An antibody Fv against a bacterial DUF4224 domain-containing protein

The binder covers a largely helical surface of a bacterial DUF4224 domain-containing protein, where tryptophan and aliphatic side chains lie among polar ones. All structures here are modelled, and every outcome is a computed estimate that no experiment has checked.

Target sequence: MTAIFELPLPSETLNPDEIVEITGAKTCDGQRSWLDTNRWKYHTNRAGRPIVGRMYARLKLAGIDASTLAPQGWTPDFSGIR

Starting design: VH: QVQLLESGAELARPGASVKLSCKASGYNFAYYPMQWVRQRPGQGLEWIGAIFPIFGATRYSQKFKGKATLTADTSSSTASMQLSSLASEDSAVYYCARGFTYGDYWGQGTSVTVSS VL: DIQMTQSPSSLSASLGGKVTITCKANQDIKKFLAWYQHKPGKGPRLLIYYASKLASGISSRFSGSGSGRDYSFSISNLEPEDAATYYCLQFYNAPPTFGGGTKLEIK

Predicted starting complex, target first:
């Protein structure tokens, strides 16, 4: 099991190392590009770092449609799998 | 370094089943779905389906429902595809590819030949 | 399903030259398009994603552009290793679908 699914009480957002592991990119620009093109939802902090919810990431990795647990705002999911 | 290593060539009779495997290394297998694509002789690429390894959720092209069955084993980092009721039309090279939407790394392909 | 029309189906070009391949979708795919290189005996290799973004480790001799339904892919300063079949893939809607391919020969 990955650290994302371990039982210790992790933060509600993915840490930077987890984002690098998922996206394969070490720069914030590369990480945002990956998230955008794979239609992951995220927020950007003032430093430009993508912030991804841990619950959302768990659902996304499991292939569960996170639209029923969507964050704020109405944004249609245009992923090719849907 | 991300690598996807596919199983060896298969020769089968019509009506038989085969199981192809794709062993992943160089990344966390649980973080990416595995997609499957085929190429029939002289033709282009066709998408078959995808599997999300954590709970085994699958998506299939309508054409391959009932033909292909996708599974994944996170303990061995291996995705598998079973092809059933083989016919000559199923003779092709079958690829696995890692990715949520487009495949960013691909296996080398497994040739399946169905002959009577 | 979204249909991708890729042209030309084959072409020949000289070392050092430039080629351009096109894909047209039967509906707006909003730049959700990738380009692959495929050589016999190997798996496809991702070159370009999201219409114009260069994949990691890929030479800048490869480029892509386009929007809406019309997309282009180019290879500049052709090298012998560029001989391959090239495919576009739309990943806007399931099922993802490929163009018919373009076989490139280097003289």
């Amino acid at each position: 099991m990955t650290a994302i699914f371990e039982l210790p009480l992790p933060s509600e957002t993915l840490n930077p190392d987890e984002i690098v592991e998922i996206t394969g990119a070490k720069t914030c620009d590369g990480q945002r590009s990956w998230l955008d093109t794979n239609r992951w939802k995220y927020h950007t902090n003032r430093a430009g770092r993508p912030i991804v919810g841990r619950m959302y990431a768990r659902l996304k990795l499991a292939g569960i449609d996170a639209s029923t647990l969507a964050p704020q705002g109405w944004t249609p999911d245009f992923s090719g799998i849907r | 370094q991300v690598q996807l290593l596919e199983s060896g060539a298969e020769l089968a009779r019509p009506g038989a089943s085969v199981k192809l495997s794709c062993k992943a290394s160089g990344y966390n297998f649980a973080y990416y779905p595995m997609q499957w694509v085929r190429q029939r002789p002289g033709q282009g690429l066709e998408w078959i389906g995808a599997i999300f390894p954590i709970f085994g959720a699958t998506r299939y092209s309508q054409k391959f429902k009932g033909k292909a069955t996708l599974t994944a084993d996170t303990s061995s980092s291996t995705a598998s595809m079973q092809l059933s009721s083989l016919a000559s039309e199923d003779s092709a090279v079958y690829y696995c590819a890692r990715g949520f939407t487009y495949g960013d790394y691909w296996g080398q392909g497994t040739s399946v030949t169905v002959s009577s | 399903d979204i249909q991708m029309t890729q042209s030309p189906s084959s072409l020949s070009a000289s070392l050092g030259g430039k080629v351009t391949i096109t894909c047209k979708a039967n509906q707006d795919i909003k730049k959700f398009l990738a380009w692959y290189q495929h050589k016999p005996g190997k798996g496809p290799r991702l070159l370009i994603y999201y219409a114009s973004k260069l994949a990691s480790g890929i030479s800048s001799r490869f480029s892509g552009s386009g929007s809406g339904r019309d997309y282009s892919f180019s290879i500049s300063n052709l090298e012998p290793e560029d001989a391959a079949t090239y495919y576009c893939l739309q990943f806007y809607n399931a099922p993802p679908t490929f163009g018919g391919g373009t076989k490139l020969e280097i003289k």

Numbering runs sequentially along each chain and follows no antibody scheme. Binder residues are marked VH or VL, and unmarked residues belong to the target. At the start, VH CDR-H1 covers I22, CDR-H2 lies over L61 to G63, and CDR-H3 meets W34, N38 and W40, while VL reaches S33, T37 and R39. Each round builds on the best design so far and is compared with it.

Round 1 makes VH Y31M + VH A57P, and predicted binding is weaker. In CDR-H1, VH Y31 rests against T2, I4, E21, I22 and L61, while VH A57 in CDR-H2 only grazes A62. The variant has no reliable placement, so its contacts are unknown. Losing the ring or constraining the backbone with proline could each be responsible. Both changes are dropped.

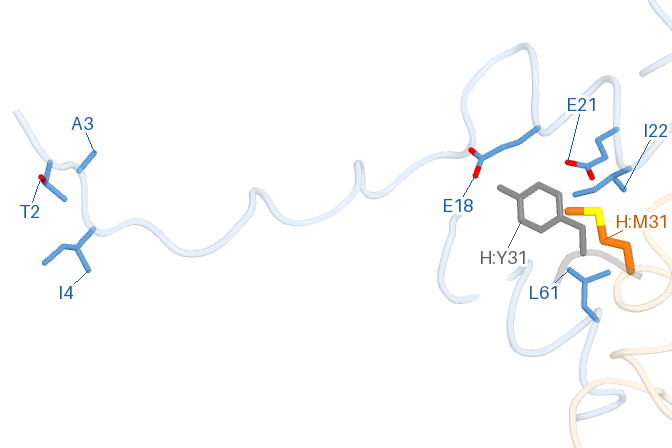
VH Y31M near target I4, E21, I22 and L61, with the old side chain gray, the new one orange and target residues blue. The close-ups each come from a single predicted structure, whose polar contacts are dashed; some don't hold up in repeat predictions, and the text doesn't count them.

Round 2 tries VH Y31N alone, which weakens predicted binding. The complex is again too uncertain to read. A small polar amide may cover this mostly nonpolar patch less well than a ring does, at least in the starting design. Tyrosine stays.

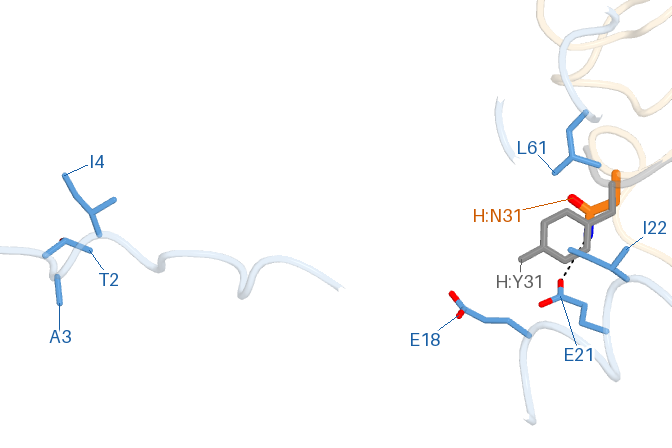
VH Y31N beside target T2, I4, E21, I22 and L61.

In round 3, VH F100E + VH Y102V + VL Y92M gives weaker predicted binding. VH F100 in CDR-H3 lies against W34, N38 and W40, VH Y102 brushes T37 and N38, and the backbone of VL Y92 in CDR-L3 hydrogen-bonds to R39. No dependable pose emerges. Burying a carboxylate beside tryptophans is a plausible cost, though this round cannot single it out. The set is discarded.

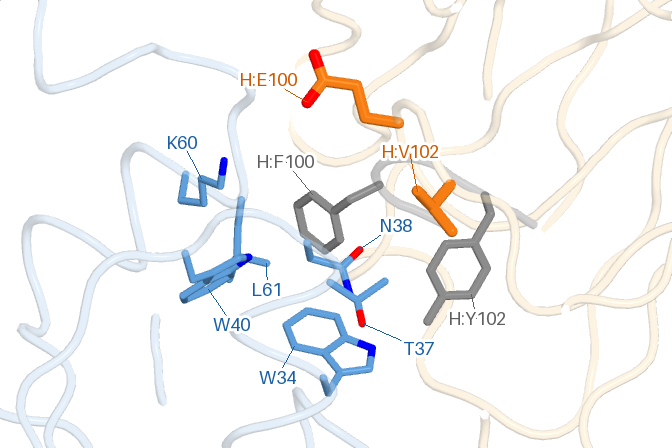
VH F100E + VH Y102V with target W34, T37, N38 and W40.

Round 4 combines VH N28L + VH Y31K + VL F32G, and binding is predicted to be weaker. VH N28 in CDR-H1 only skims T2 and E21, but the other changes remove rings that cover I22 and L61 (VH Y31) and R39 (VL F32, in CDR-L1). That lost surface may matter, although the new binding mode is unresolved. None is kept.

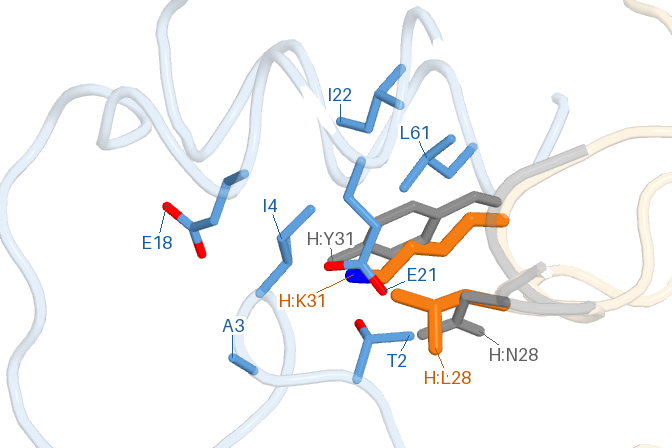
VH Y31K + VH N28L laid onto the earlier pose, near target T2, E21, I22 and L61.

With VH Y32R + VH Y102D + VL F32L in round 5, predicted binding weakens. VH Y32 in CDR-H1 hydrogen-bonds to the I22 backbone and leans on W34, a pairing that flexible arginine may struggle to reproduce. Rings near T37 and R39 go at the same time, and the variant cannot be placed with confidence, so the cause is open. The starting design stands.

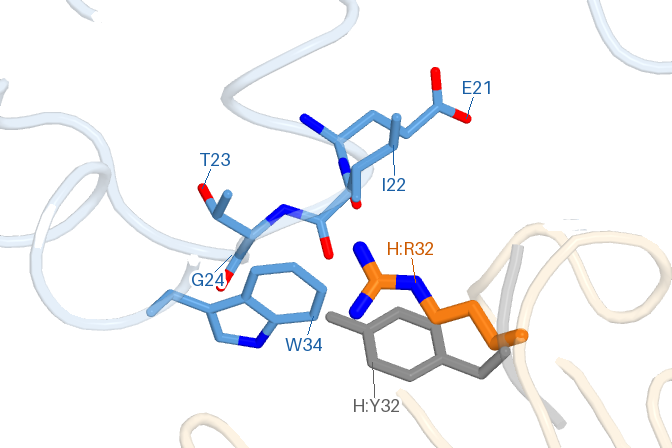
VH Y32R laid onto the earlier pose, near target I22, T23 and W34.

Round 6 tests VH Y31F, and predicted binding is about the same. The pose shifts, and phenylalanine keeps E21, I22 and L61 while leaving T2 and I4. The hydroxyl and those outer contacts therefore seem dispensable. The change is not adopted.

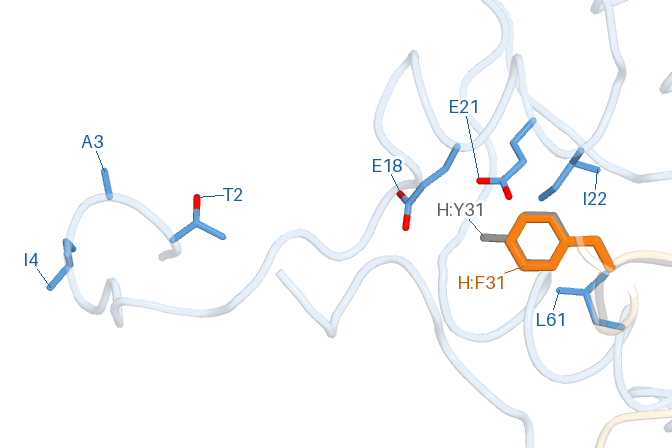
VH Y31F among target T2, I4, E21, I22 and L61.

Round 7 makes VH I54V + VL Y50R, and predicted binding is stronger. In CDR-H2, the shorter valine retains F5 but loses L61. In CDR-L2, arginine lies against T37 as tyrosine did. The binder repositions, bringing VL F32 and VL F91 onto T37 too. Fuller coverage of that threonine may explain the gain, but neither change can be credited alone. Both carry forward.

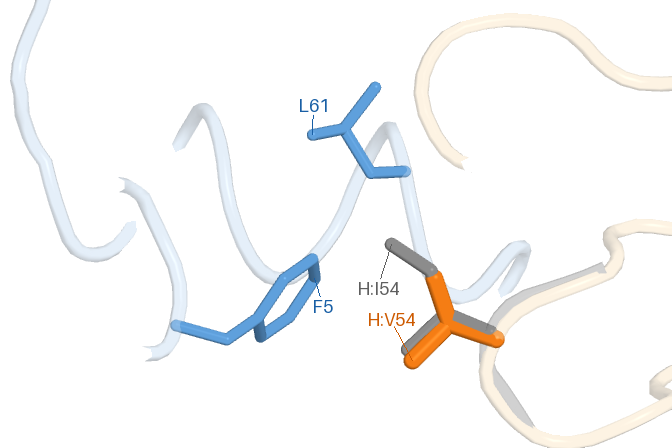
VH I54V near target F5 and L61, with the old binder laid onto the new pose.

VH G99Y, in round 8, leaves predicted binding much weaker. This CDR-H3 glycine has no stable target contact, and the tyrosine variant has no trustworthy pose. A bulky ring may crowd the neighbouring VH F100 or disturb a loop shape that needs glycine. Glycine is retained.

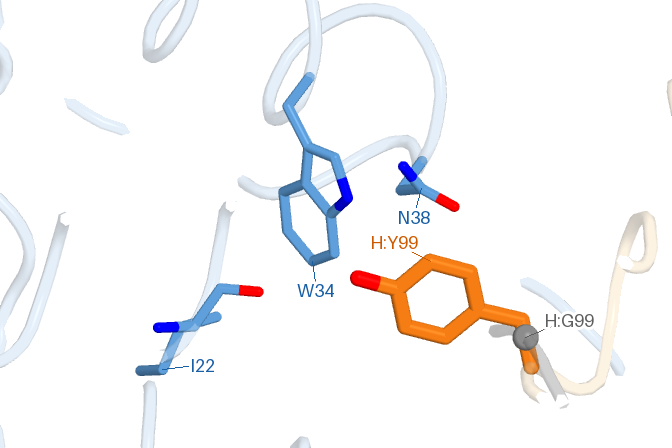
VH G99Y laid onto the earlier pose, near target I22, W34 and N38.

Round 9 introduces VH T101L + VH Y102L + VL F32Y, which strengthens predicted binding. In CDR-H3, VH L101 gives up the threonine's hydrogen bond to N38, and VH L102 touches T37 more lightly than tyrosine did. VL Y32 keeps T37 and R39 and adds a hydrogen bond to the D36 backbone, which its hydroxyl makes possible. Elsewhere, VH N28 trades contact with T2 for a hydrogen bond to E21, and VL Y49 regains one to S33. The new bonds may outweigh the losses, though no change is isolated. All three are kept.

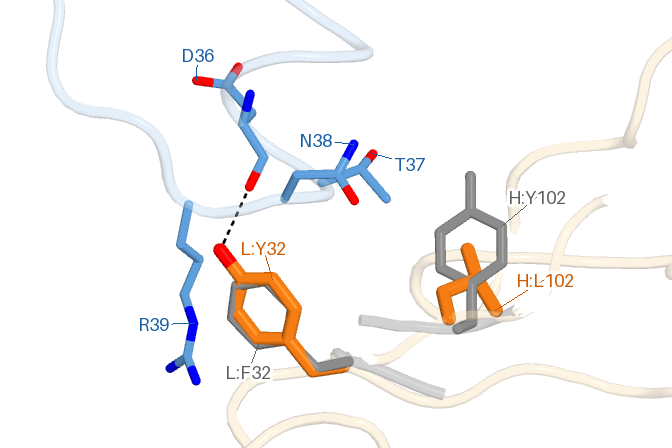
VL F32Y + VH Y102L beside target D36, T37, N38 and R39.

Round 10 changes the framework with VL Y49N, and predicted binding is essentially unchanged. Tyrosine hydrogen-bonds to S33 and rests on T37, whereas the shorter asparagine both touches and bonds to T37. VL R50 gains contact with D36, and VH N28 loses its bond to E21. These exchanges appear to cancel, and tyrosine remains.

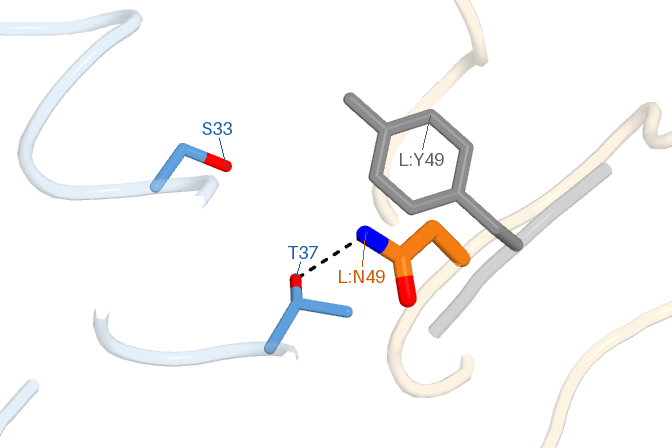
VL Y49N next to target S33 and T37.

In round 11, VH N28P + VH F52S + VH L102V makes predicted binding much weaker. Proline cannot offer the amide of VH N28 to E21, and serine lacks the CDR-H2 ring that covers A62 and G63. VH L102 had only a light hold on T37. Losing the ring is a reasonable suspect, but the pose is uncertain and the changes are inseparable. All are dropped.

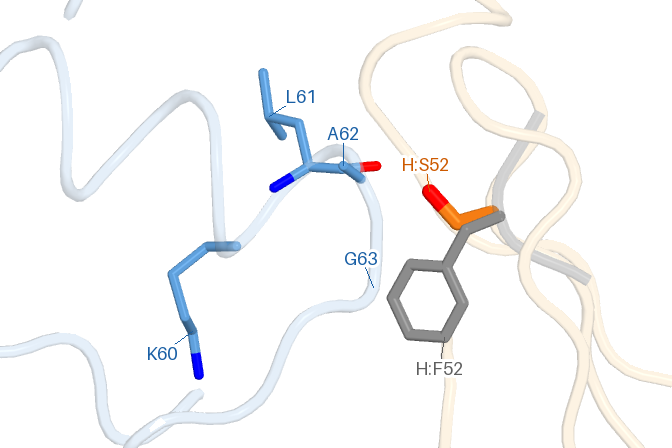
VH F52S laid onto the earlier pose, near target L61, A62 and G63.

Round 12 makes VH G103L, and predicted binding is much stronger. Neither glycine nor leucine at this CDR-H3 position holds a lasting target contact. However, VH F100 now also reaches K60 and L61, and VH Y32 settles against I22. Hydrogen bonds from VH N28 to E21 and from VL Y32 to D36 disappear. Leucine probably acts indirectly, shaping the loop so that nearby rings fit more closely. It joins the best design so far.

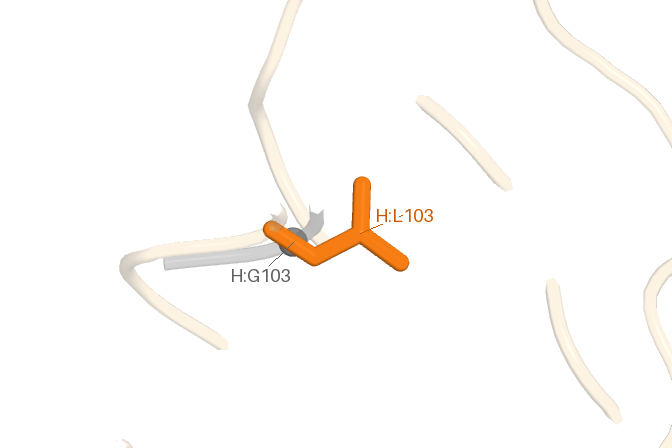
VH G103L, with no target residue close enough to be drawn.

With VH F100H in round 13, predicted binding holds about level. Histidine keeps W34, N38 and W40 but falls short of K60 and L61. A smaller, more polar ring thus seems sufficient, and the extra reach of phenylalanine may not be what drove the previous gain. Phenylalanine stays.

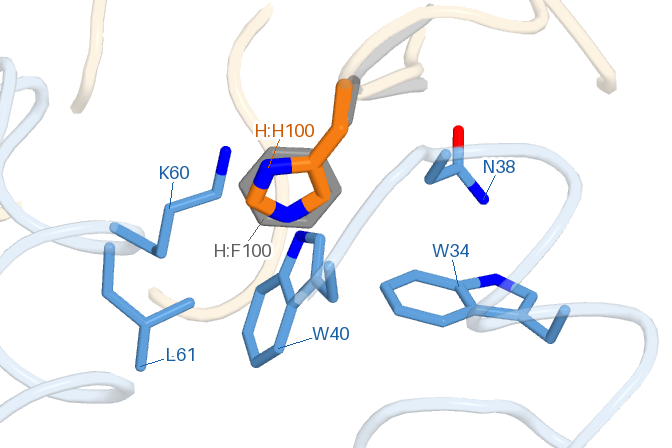
VH F100H with target W34, N38, W40, K60 and L61.

Round 14 tries VH F100M, and predicted binding is weaker. Methionine retains N38 and W40 but loses W34 as well as K60 and L61, while VL Y92 gains contact with R39. Set beside histidine, this suggests that a flat ring against W34 matters more than hydrophobicity alone. The change is dropped.

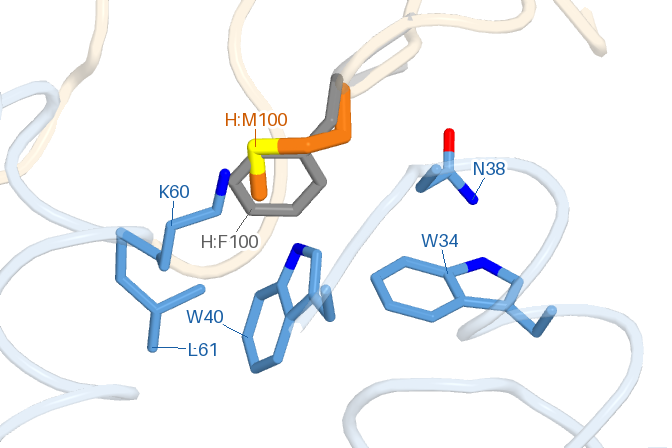
VH F100M with target W34, N38, W40, K60 and L61.

Round 15 returns to VH Y31N, and predicted binding is about the same. Asparagine only brushes E21, I22 and L61, where tyrosine sat firmly, and VH N28 recovers its bond to E21. Since the same change was costly in round 2, the interface may now depend less on this ring. Tyrosine is kept.

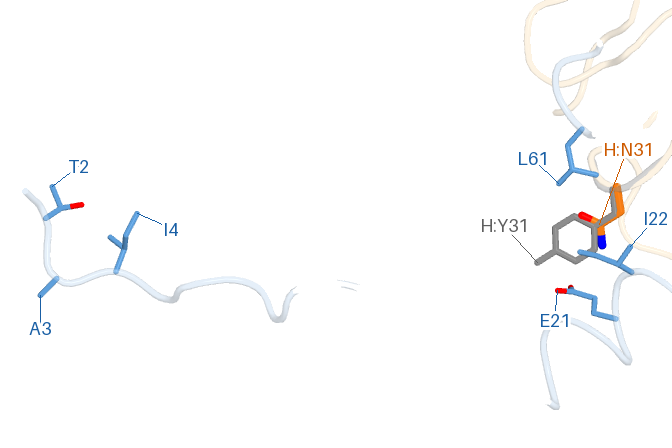
VH Y31N near target E21, I22 and L61.

The best design overall comes from round 12 and carries VH I54V + VH T101L + VH Y102L + VH G103L + VL F32Y + VL Y50R. Its modelled interface is confident, and predicted binding is much stronger than at the start. In this model, VH V54 touches L61, and the backbones of VH L101 and VH L102 hydrogen-bond to N38.

Final design: VH: QVQLLESGAELARPGASVKLSCKASGYNFAYYPMQWVRQRPGQGLEWIGAIFPVFGATRYSQKFKGKATLTADTSSSTASMQLSSLASEDSAVYYCARGFLLLDYWGQGTSVTVSS VL: DIQMTQSPSSLSASLGGKVTITCKANQDIKKYLAWYQHKPGKGPRLLIYRASKLASGISSRFSGSGSGRDYSFSISNLEPEDAATYYCLQFYNAPPTFGGGTKLEIK

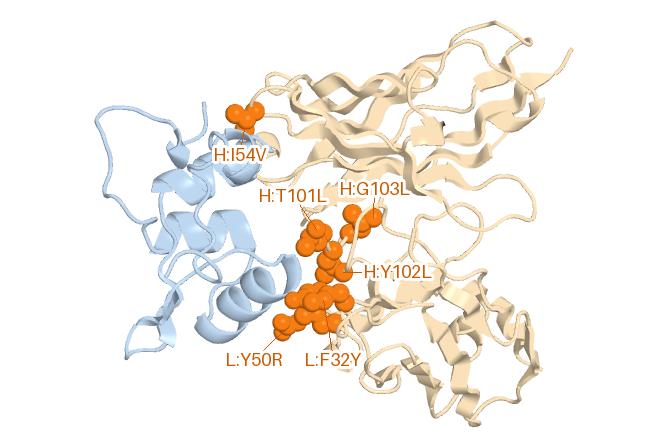
The whole final complex, with the target pale blue, the binder pale orange and side chains that differ from the start as orange spheres.

The predictions favor an aromatic ring at VH 100, phenylalanine or histidine, against W34, N38 and W40, with glycine at VH 99 and leucine at VH 103. The modelled interface also rests on VH Y32 at I22 and W34, and on VH F52 and VH F55 over A62, though none of these is tested alone. Around T37 to R39, the predictions favor leucines at VH 101 and 102 together with VL Y32, and VL R50 paired with the more distant VH V54. VL 49 accepts tyrosine or asparagine, both able to hydrogen-bond. A ring is the safer choice at VH 31, where asparagine is tolerated only in the improved design. The predictions argue against bulk at VH 99, a non-aromatic side chain at VH 100, and combinations that swap interface rings for small or charged residues around I22, W34 and A62.